Scientist: The target is a gamma-glutamylcyclotransferase AIG2-like domain-containing protein from Flavobacteriaceae: MHVFVYGTLMNDFKNSIAEFLRNNSTFIGKGITNGEIYDLGSFPGAVFDENSFNTIYGEVYKITSNIEAVISALDTYEGINDPTFNYYEKKEAFIQVHTTQIKASVYHFKKCPNGFKRIESGDYSKYLDSF

The starting nanobody, numbered sequentially along its chain, is: EVQLVESGGGLVQAGGSLRLFCAASGFTLSGYNVAWLRQAPGKRREWVAYISFRGVTPYADSVRDRFTISRDNAKNTVSLQMNSLKPEDTAIYFCAAIDPLKGGPPHLVDAYEHWGQGTQVTVSS

A model of the two together, with the target as the first chain:
């Protein structure tokens, strides 16, 4: 089970869910895929789109222990089936890691991005470093 | 000695308006992400409005276009303007803050580091 994370679940973040993911996974590598990423208020949302000329940067993990518990924690973190926070849906995307493509679960931003600032670099960590 | 204190709650007729205030002491709100959350009787606590330290303001769907969150850094406060109030908005309203580096989506109630004691809002029909 591979997951691609592009926001607050990446290695640079201190929250307990990001740590739970890392403690139960093998880091496969930094990855890229096609799409746009937006600043949603100290967390980002990526619109995954294979036809986009823009790039999303992130991290690929293979979950190796506590698989059901980790997936449940990630889904809760991203609001899957939450009646008050429904910004994301799960889908699969192909992520380029070095010379290999890996199919991974992604949390796709399903709301209209109008009114949110697009992160032009596609890299949420670099975007935060600019502040 | 870090404190958040909510004020401005009360009783209002449906269709009316209220403005809530959240004042911080012991720390500076401008560096934090701040949310308003609410808890109705018999329900779990849920977010309604959020303002990032950079001023980005997502809202829960149930309050979008009726509620407006804003920040006044000079007064070290965050406020919530609530318009077109409905009986369903009846709840205790809480102000909460989190360090942006711990970030994440606003619905994660357990992630917030600083909490007020809450202020009651009651909307009568």
């Amino acid at each position: 089970m591979h997951v691609f994370v592009y926001g607050t679940l990446m290695n640079d973040f201190k929250n307990s869910i990001a740590e739970f993911l890392r403690n139960n996974s093998t880091f496969i590598g930094k990855g890229i895929t096609n799409g746009e990423i937006y600043d949603l208020g100290s967390f980002p949302g990526a619109v995954f789109d294979e036809n986009s000329f823009n790039t999303i940067y992130g991290e690929v993990y293979k979950i190796t222990s506590n698989i059901e518990a980790v997936i449940s924690a990630l889904d809760t973190y991203e609001g899957i089936n939450d009646p008050t926070f429904n910004y994301y849906e799960k889908k699969e995307a192909f992520i380029q890691v070095h010379t290999t493509q890996i199919k991974a679960s992604v949390y796709h931003f399903k709301k209209c991005p109008n009114g949110f600032k697009r992160i032009e670099s596609g890299d949420y960590s670099k975007y935060l470093d600019s502040f | 000695e870090v404190q958040l204190v909510e004020s401005g709650g009360g009783l209002v007729q449906a269709g009316g308006s209220l403005r809530l205030f959240c004042a911080a002491s012991g720390f500076t709100l401008s560096g934090y992400n701040v949310a308003w959350l609410r808890q109705a009787p018999g329900k779990r606590r849920e977010w309604v409005a959020y303002i990032s330290f950079r001023g980005v303001t997502p809202y829960a769907d149930s309050v979008r276009d009726r509620f407006t969150i804003s920040r006044d850094n000079a007064k070290n406060t965050v406020s919530l303007q609530m318009n077109s109030l409905k009986p369903e908005d009846t709840a205790i309203y809480f102000c909460a803050a989190i360090d942006p580096l711990k970030g994440g989506p606003p619905h994660l109630v357990d992630a917030y580091e600083h909490w007020g004691q809450g202020t009651q809002v009651t909307v009568s029909s």

Colleague: Every structure and outcome here is computed, with a prediction taking the place of an assay.

Scientist: What does N33F do in the binder's CDR1?

Colleague: It is predicted to impair binding. N33 hydrogen-bonds to target S42, and with phenylalanine there the nanobody cannot be placed reliably on the target. The ring cannot make that bond and may be too large for the space. The starting design remains the incumbent.

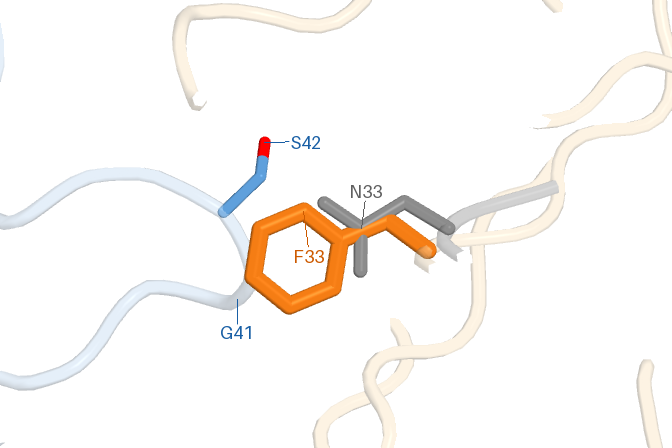
N33F beside target G41 and S42, with the old side chain in gray, the new one in orange and target residues in blue. These views use one predicted model apiece and draw its polar contacts as dashes; the text goes by what most predictions agree on, which may be fewer bonds.

Scientist: What about N33V/Y59D?

Colleague: Predicted binding is essentially unchanged, so neither edit is kept. Valine rests against target S42 in place of the hydrogen bond, while CDR2 position 59 only grazes target Y87 with either side chain. Elsewhere, binder Y50 and G104 gain hydrogen bonds to the backbone of target S42, and binder R54 to that of G41. The N33 bond therefore looks replaceable, at least in this combination, which suggests that phenylalanine's problem is size.

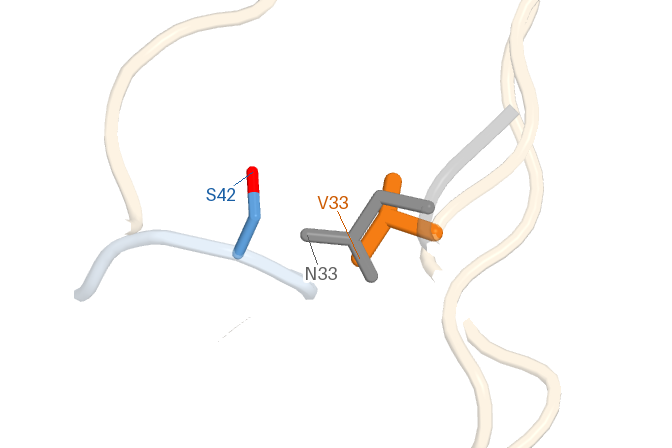
N33V next to target S42.

Scientist: How does L108R in CDR3 fare?

Colleague: It is predicted to improve binding and becomes the incumbent. Both side chains lie against target Y77, as arginine's long hydrocarbon stem can cover an aromatic ring much as leucine does. The new hydrogen bonds appear elsewhere, from binder R54 to target Y127 and between the backbones of binder G104 and target S42. The nanobody may sit a little differently, but the contact at 108 does not itself explain the gain.

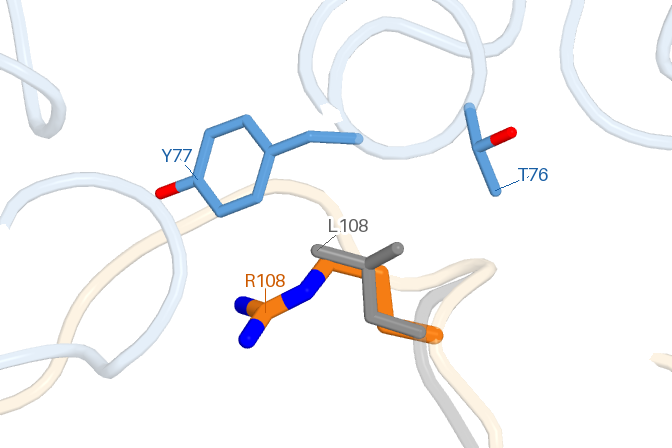
L108R with target T76 and Y77.

Scientist: With R108 in place, what comes of N33F/K102Q?

Colleague: A large predicted loss. In the incumbent, N33 bonds to target S42 and K102 in CDR3 just brushes target N15. After the edits, no dependable binding arrangement emerges. N33F is the likelier cause given its earlier result, though this pair cannot separate the two.

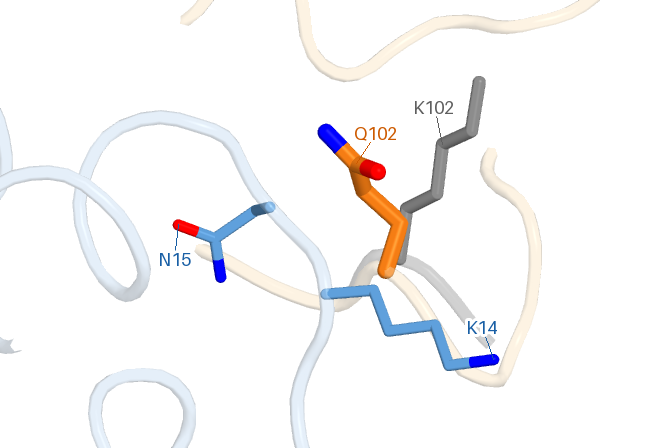
K102Q near target K14 and N15.

Scientist: And K102Q alone?

Colleague: Computed binding stays about level, and the edit is not kept. Lysine makes only glancing contact with target N15, and glutamine does no more than skim T8, F13 and N15. The positive charge seems dispensable, which points further to N33F as the trouble in the previous pair.

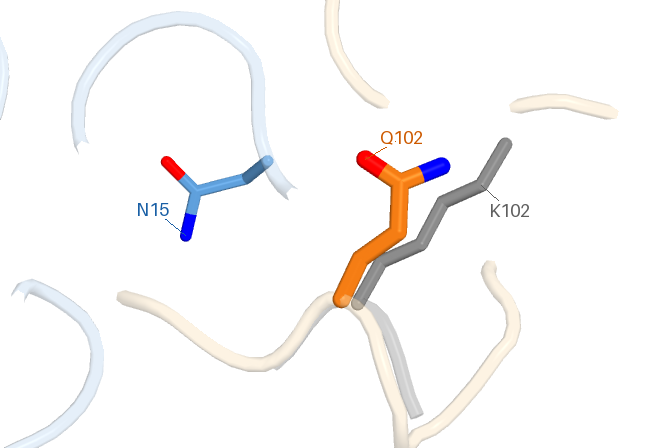
K102Q beside target N15.

Scientist: What happens with F53S/H107M?

Colleague: Predicted binding is greatly reduced. F53 in CDR2 scarcely reaches target S42, whereas H107 in CDR3 hydrogen-bonds to the backbone of target T76 and Y77 and sits against G79 and F85. The edited nanobody has no well-defined position on the target. Methionine cannot reproduce histidine's bonds, making H107M the natural suspect, but F53S may contribute.

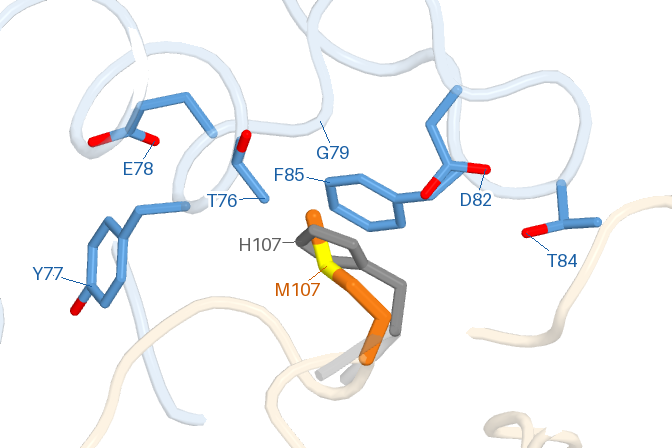
H107M among target residues including T76, Y77, G79 and F85.

Scientist: What does G104N do?

Colleague: Computed binding goes down sharply. Glycine at this CDR3 position makes a backbone-to-backbone hydrogen bond with target S42, and with asparagine the complex becomes uncertain. Lacking a side chain, glycine can approach closely and adopt backbone angles that other residues find costly. Either property could matter here.

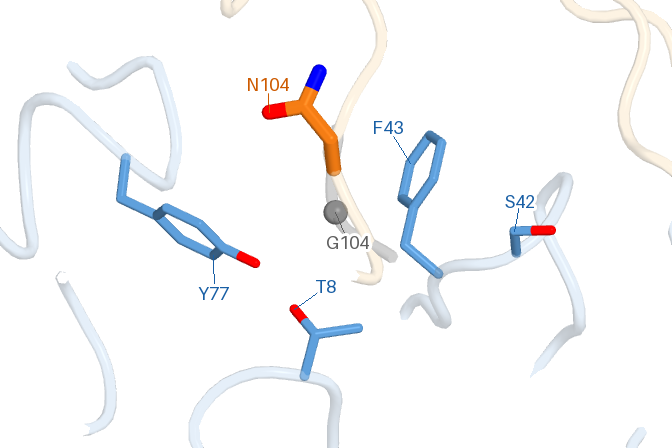
G104N with target T8, S42, F43 and Y77.

Scientist: How about N33F by itself on the R108 incumbent?

Colleague: It gives a large predicted loss. The bond to target S42 is no longer possible, and again the nanobody finds no reliable placement. This edit is thus sufficient for a loss without K102Q. Since valine is tolerated in its trial, crowding by the ring is the most plausible reading.

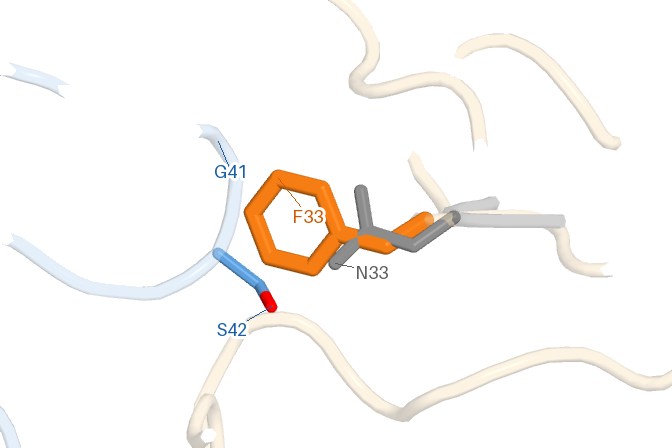
N33F near target G41 and S42.

Scientist: What is the result of G104A/P106T?

Colleague: The pair is predicted to impair binding severely. Beforehand, G104 bonds to the backbone of target S42 and P106 nestles against target F43 and F85. Afterwards, the modelled complex is too uncertain to read contacts from. Alanine adds a methyl group at a close approach and threonine removes proline's constraint on the loop, so either could be responsible.

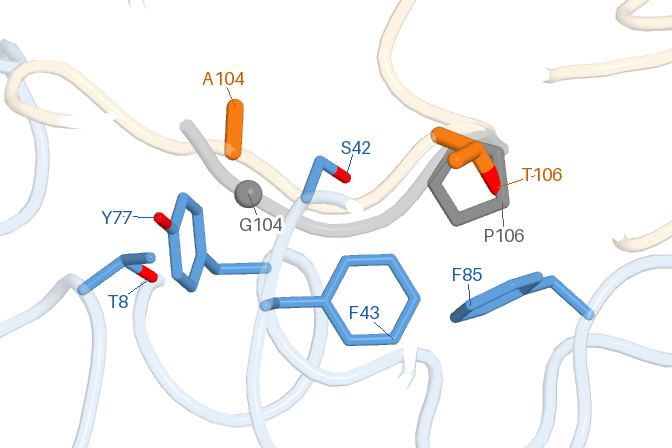
G104A/P106T with target T8, S42, F43, Y77 and F85.

Scientist: And D110E, further along CDR3?

Colleague: Predicted binding is about the same, and the incumbent stays. Neither aspartate nor glutamate makes lasting contact with the target. The edit keeps the charge and adds one methylene group where it apparently has little to affect.

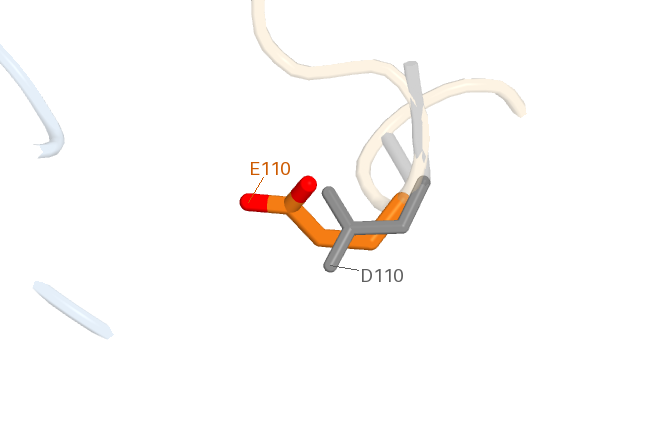
D110E, with no target residue close enough to be drawn.

Scientist: What does H107L give?

Colleague: A steep drop in computed binding. Histidine bonds to the backbone of target T76 and Y77 while touching G79 and F85, but leucine leaves the nanobody without a convincing fit. Leucine offers hydrophobic surface and no side-chain hydrogen bonds, so greasy contact alone seems insufficient here.

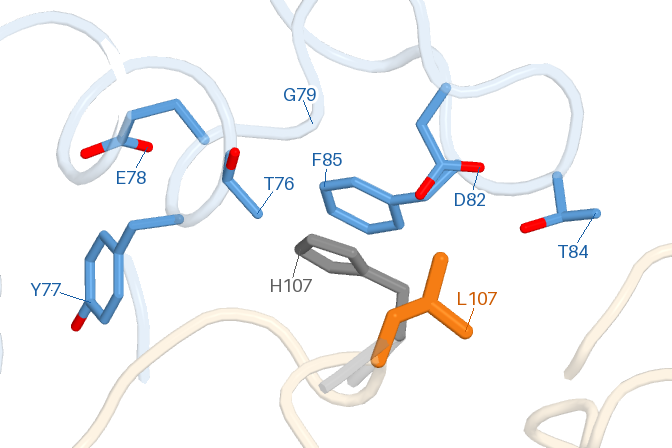
H107L facing target residues including T76, Y77, G79 and F85.

Scientist: Over in CDR2, what about S52H?

Colleague: Predicted binding is strongly reduced. The small serine fits against target G41, and with histidine no trustworthy complex is modelled. Contact with a glycine means lying close to the target's main chain, so there is probably no room for a ring.

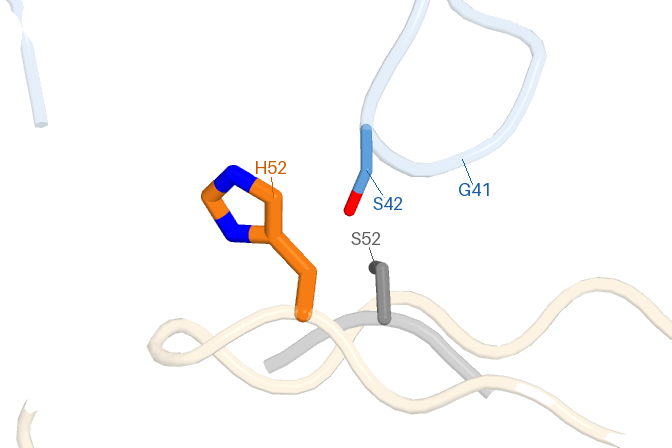
S52H beside target G41 and S42.

Scientist: How does P106E turn out?

Colleague: It is a large predicted loss. Proline lies against the aromatic rings of target F43 and F85, while the glutamate variant cannot be positioned with confidence. A flexible, charged side chain is likely a poor match for that nonpolar patch, and the loop may also lose its shape.

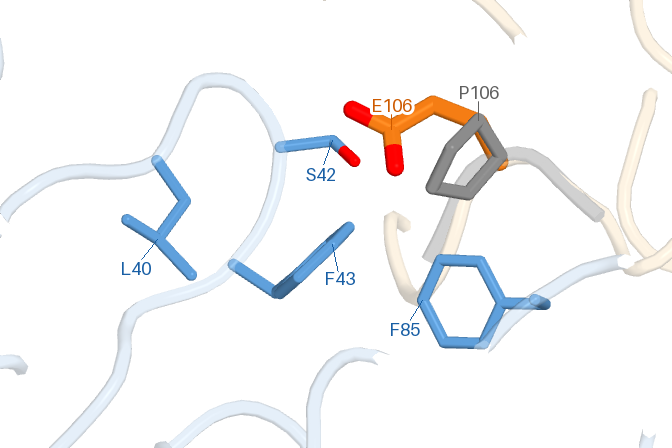
P106E with target L40, S42, F43 and F85.

Scientist: What happens with H107Y?

Colleague: Computed binding goes down a long way. Histidine's bonds to the backbone of target T76 and Y77 give way to an unresolved binding arrangement. Tyrosine is aromatic and can hydrogen-bond, but it is longer and carries its polar group at the tip. Together with the leucine and methionine trials, this suggests the site needs histidine's particular size and nitrogen positions.

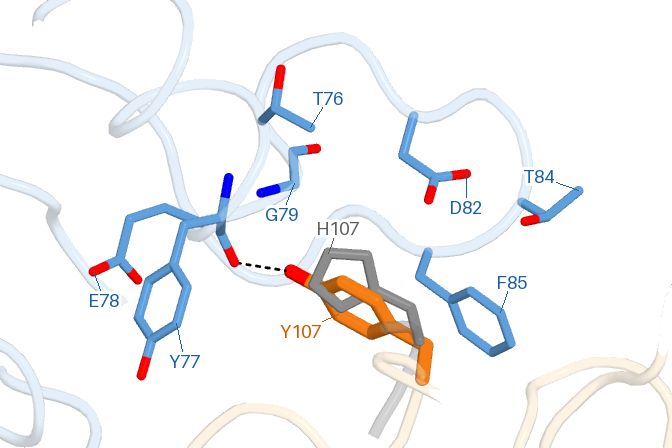
H107Y near target residues including T76, Y77, G79 and F85.

Scientist: And P105S?

Colleague: That edit is predicted to impair binding greatly. In the incumbent, P105 sits among target F43, Y77 and F85, and with serine the nanobody's placement is unclear. Proline's ring pairs well with aromatic faces and stiffens the backbone. A small polar serine probably gives up both advantages.

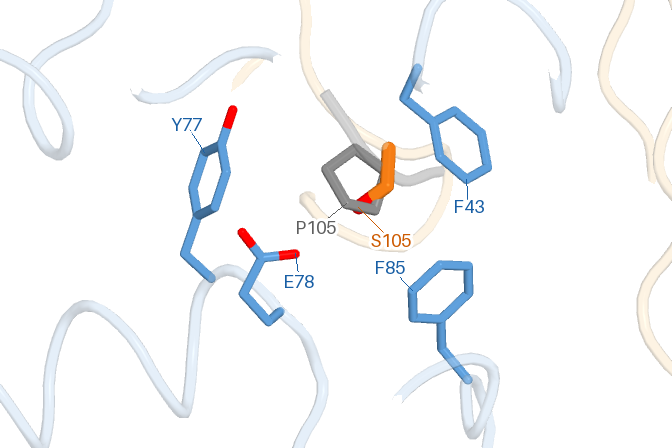
P105S with target F43, Y77, E78 and F85.

Scientist: What comes of P58D/K102Q?

Colleague: A large predicted gain, and both edits join R108 in the new incumbent. In CDR2, P58 simply leans on target Y87, whereas aspartate hydrogen-bonds to it and contacts target F116. A carboxylate is a good partner for a tyrosine hydroxyl. Where K102 hardly meets target N15, Q102 now rests against it and bonds to it through the binder's backbone.

Binder Y50 also gains a hydrogen bond to the backbone of target L40 and contact with F43, while binder R54 trades its bond to target Y127 for one to the G41 backbone. Because K102Q alone changes little, P58D appears necessary for the gain. Whether it suffices or works together with Q102 is unknown.

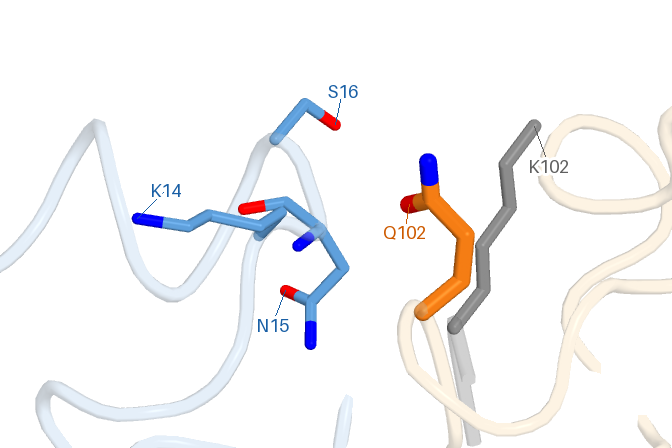
K102Q alongside target K14, N15 and S16.

Scientist: From that incumbent, what does Y50N/V56I do?

Colleague: Predicted binding is much reduced. Binder Y50 bonds to the backbone of target L40 and touches F43, but the shorter asparagine only skims S42. Binder V56 fits against target L40, G41 and F116, of which isoleucine keeps just G41. The hydrogen bonds from binder N33 to target S42 and binder W47 to the target T84 backbone disappear too.

Binder F53 gains contact with target F131, and the binder's G104 backbone gains a bond to target S42, evidently without making up the difference. The whole face seems to shift, and neither edit can be blamed alone.

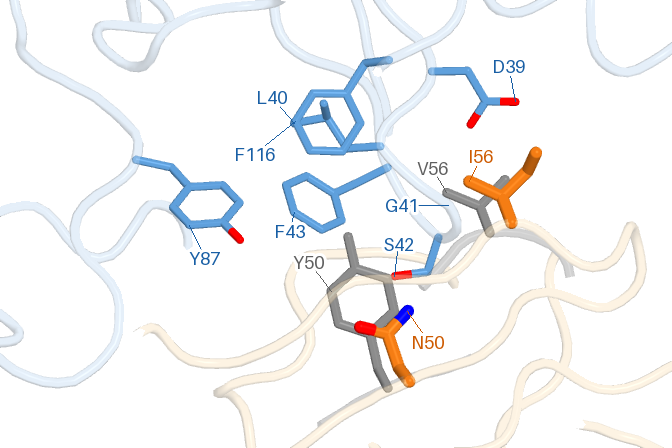
Y50N/V56I with target residues including L40, G41, S42, F43 and F116.

Scientist: How does G104S fare?

Colleague: Computed binding goes down markedly. Glycine's backbone bond with target S42 is lost, and serine makes only faint contact with target T8, S42, F43 and Y77. The backbone of binder G103 picks up a bond to target Y77, but binder P105 comes away from target F43. Even a small side chain seems to displace the loop, consistent with the asparagine and alanine trials.

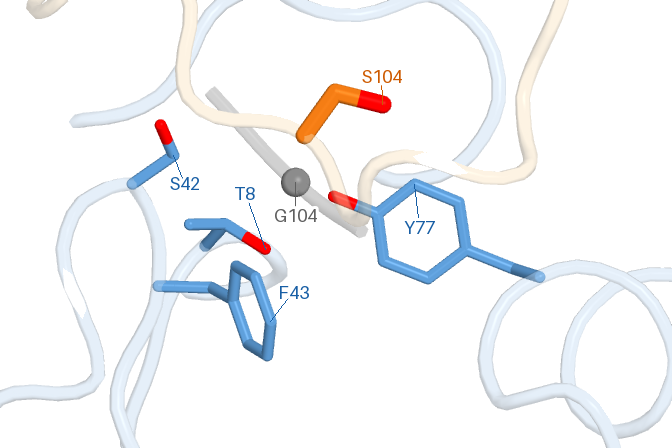
G104S near target T8, S42, F43 and Y77.

Scientist: Which design is best overall?

Colleague: The one carrying P58D/K102Q/L108R. Its predicted binding is greatly improved over the start, although the modelled interface is only moderately confident. Its sequence is: EVQLVESGGGLVQAGGSLRLFCAASGFTLSGYNVAWLRQAPGKRREWVAYISFRGVTDYADSVRDRFTISRDNAKNTVSLQMNSLKPEDTAIYFCAAIDPLQGGPPHRVDAYEHWGQGTQVTVSS

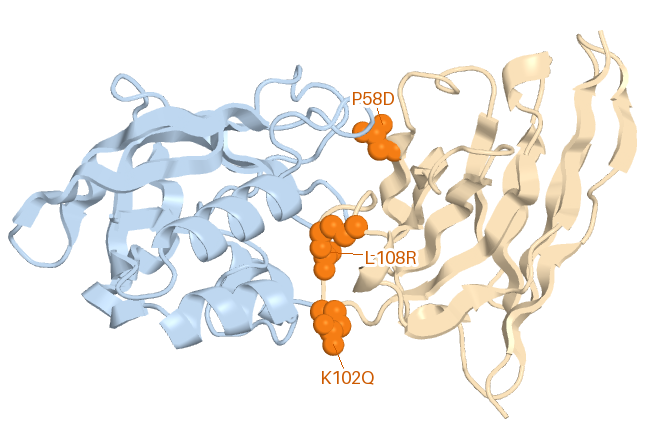
The whole final complex, with the target in pale blue, the binder in pale orange and the side chains of P58D/K102Q/L108R as orange spheres.

Scientist: So what does this target want from a binder?

Colleague: The predictions favor a precisely shaped CDR3. That means glycine at 104 to meet the backbone of target S42, prolines at 105 and 106 against the aromatic patch of target F43, Y77 and F85, and histidine at 107 to bond with the backbone of target T76 and Y77. Arginine is preferred to leucine at 108, beside target Y77.

Around the target's L40 to F43 loop, they favor compact binder residues at 33 and 52, with Y50 and V56 retained together. Aspartate at 58 offers target Y87 a hydrogen-bond partner and is favored in combination with glutamine at 102, next to target N15. Binder R54 keeps a salt bridge to target D39, and framework E46 and W47 cover the area of target T84 and F85, though no trial edits them.

Binder positions 59 and 110 look more forgiving. The predictions argue against bulky rings at 33 or 52, adding a side chain at 104, polar replacements for the CDR3 prolines, and exchanging H107 for a purely hydrophobic or larger aromatic residue.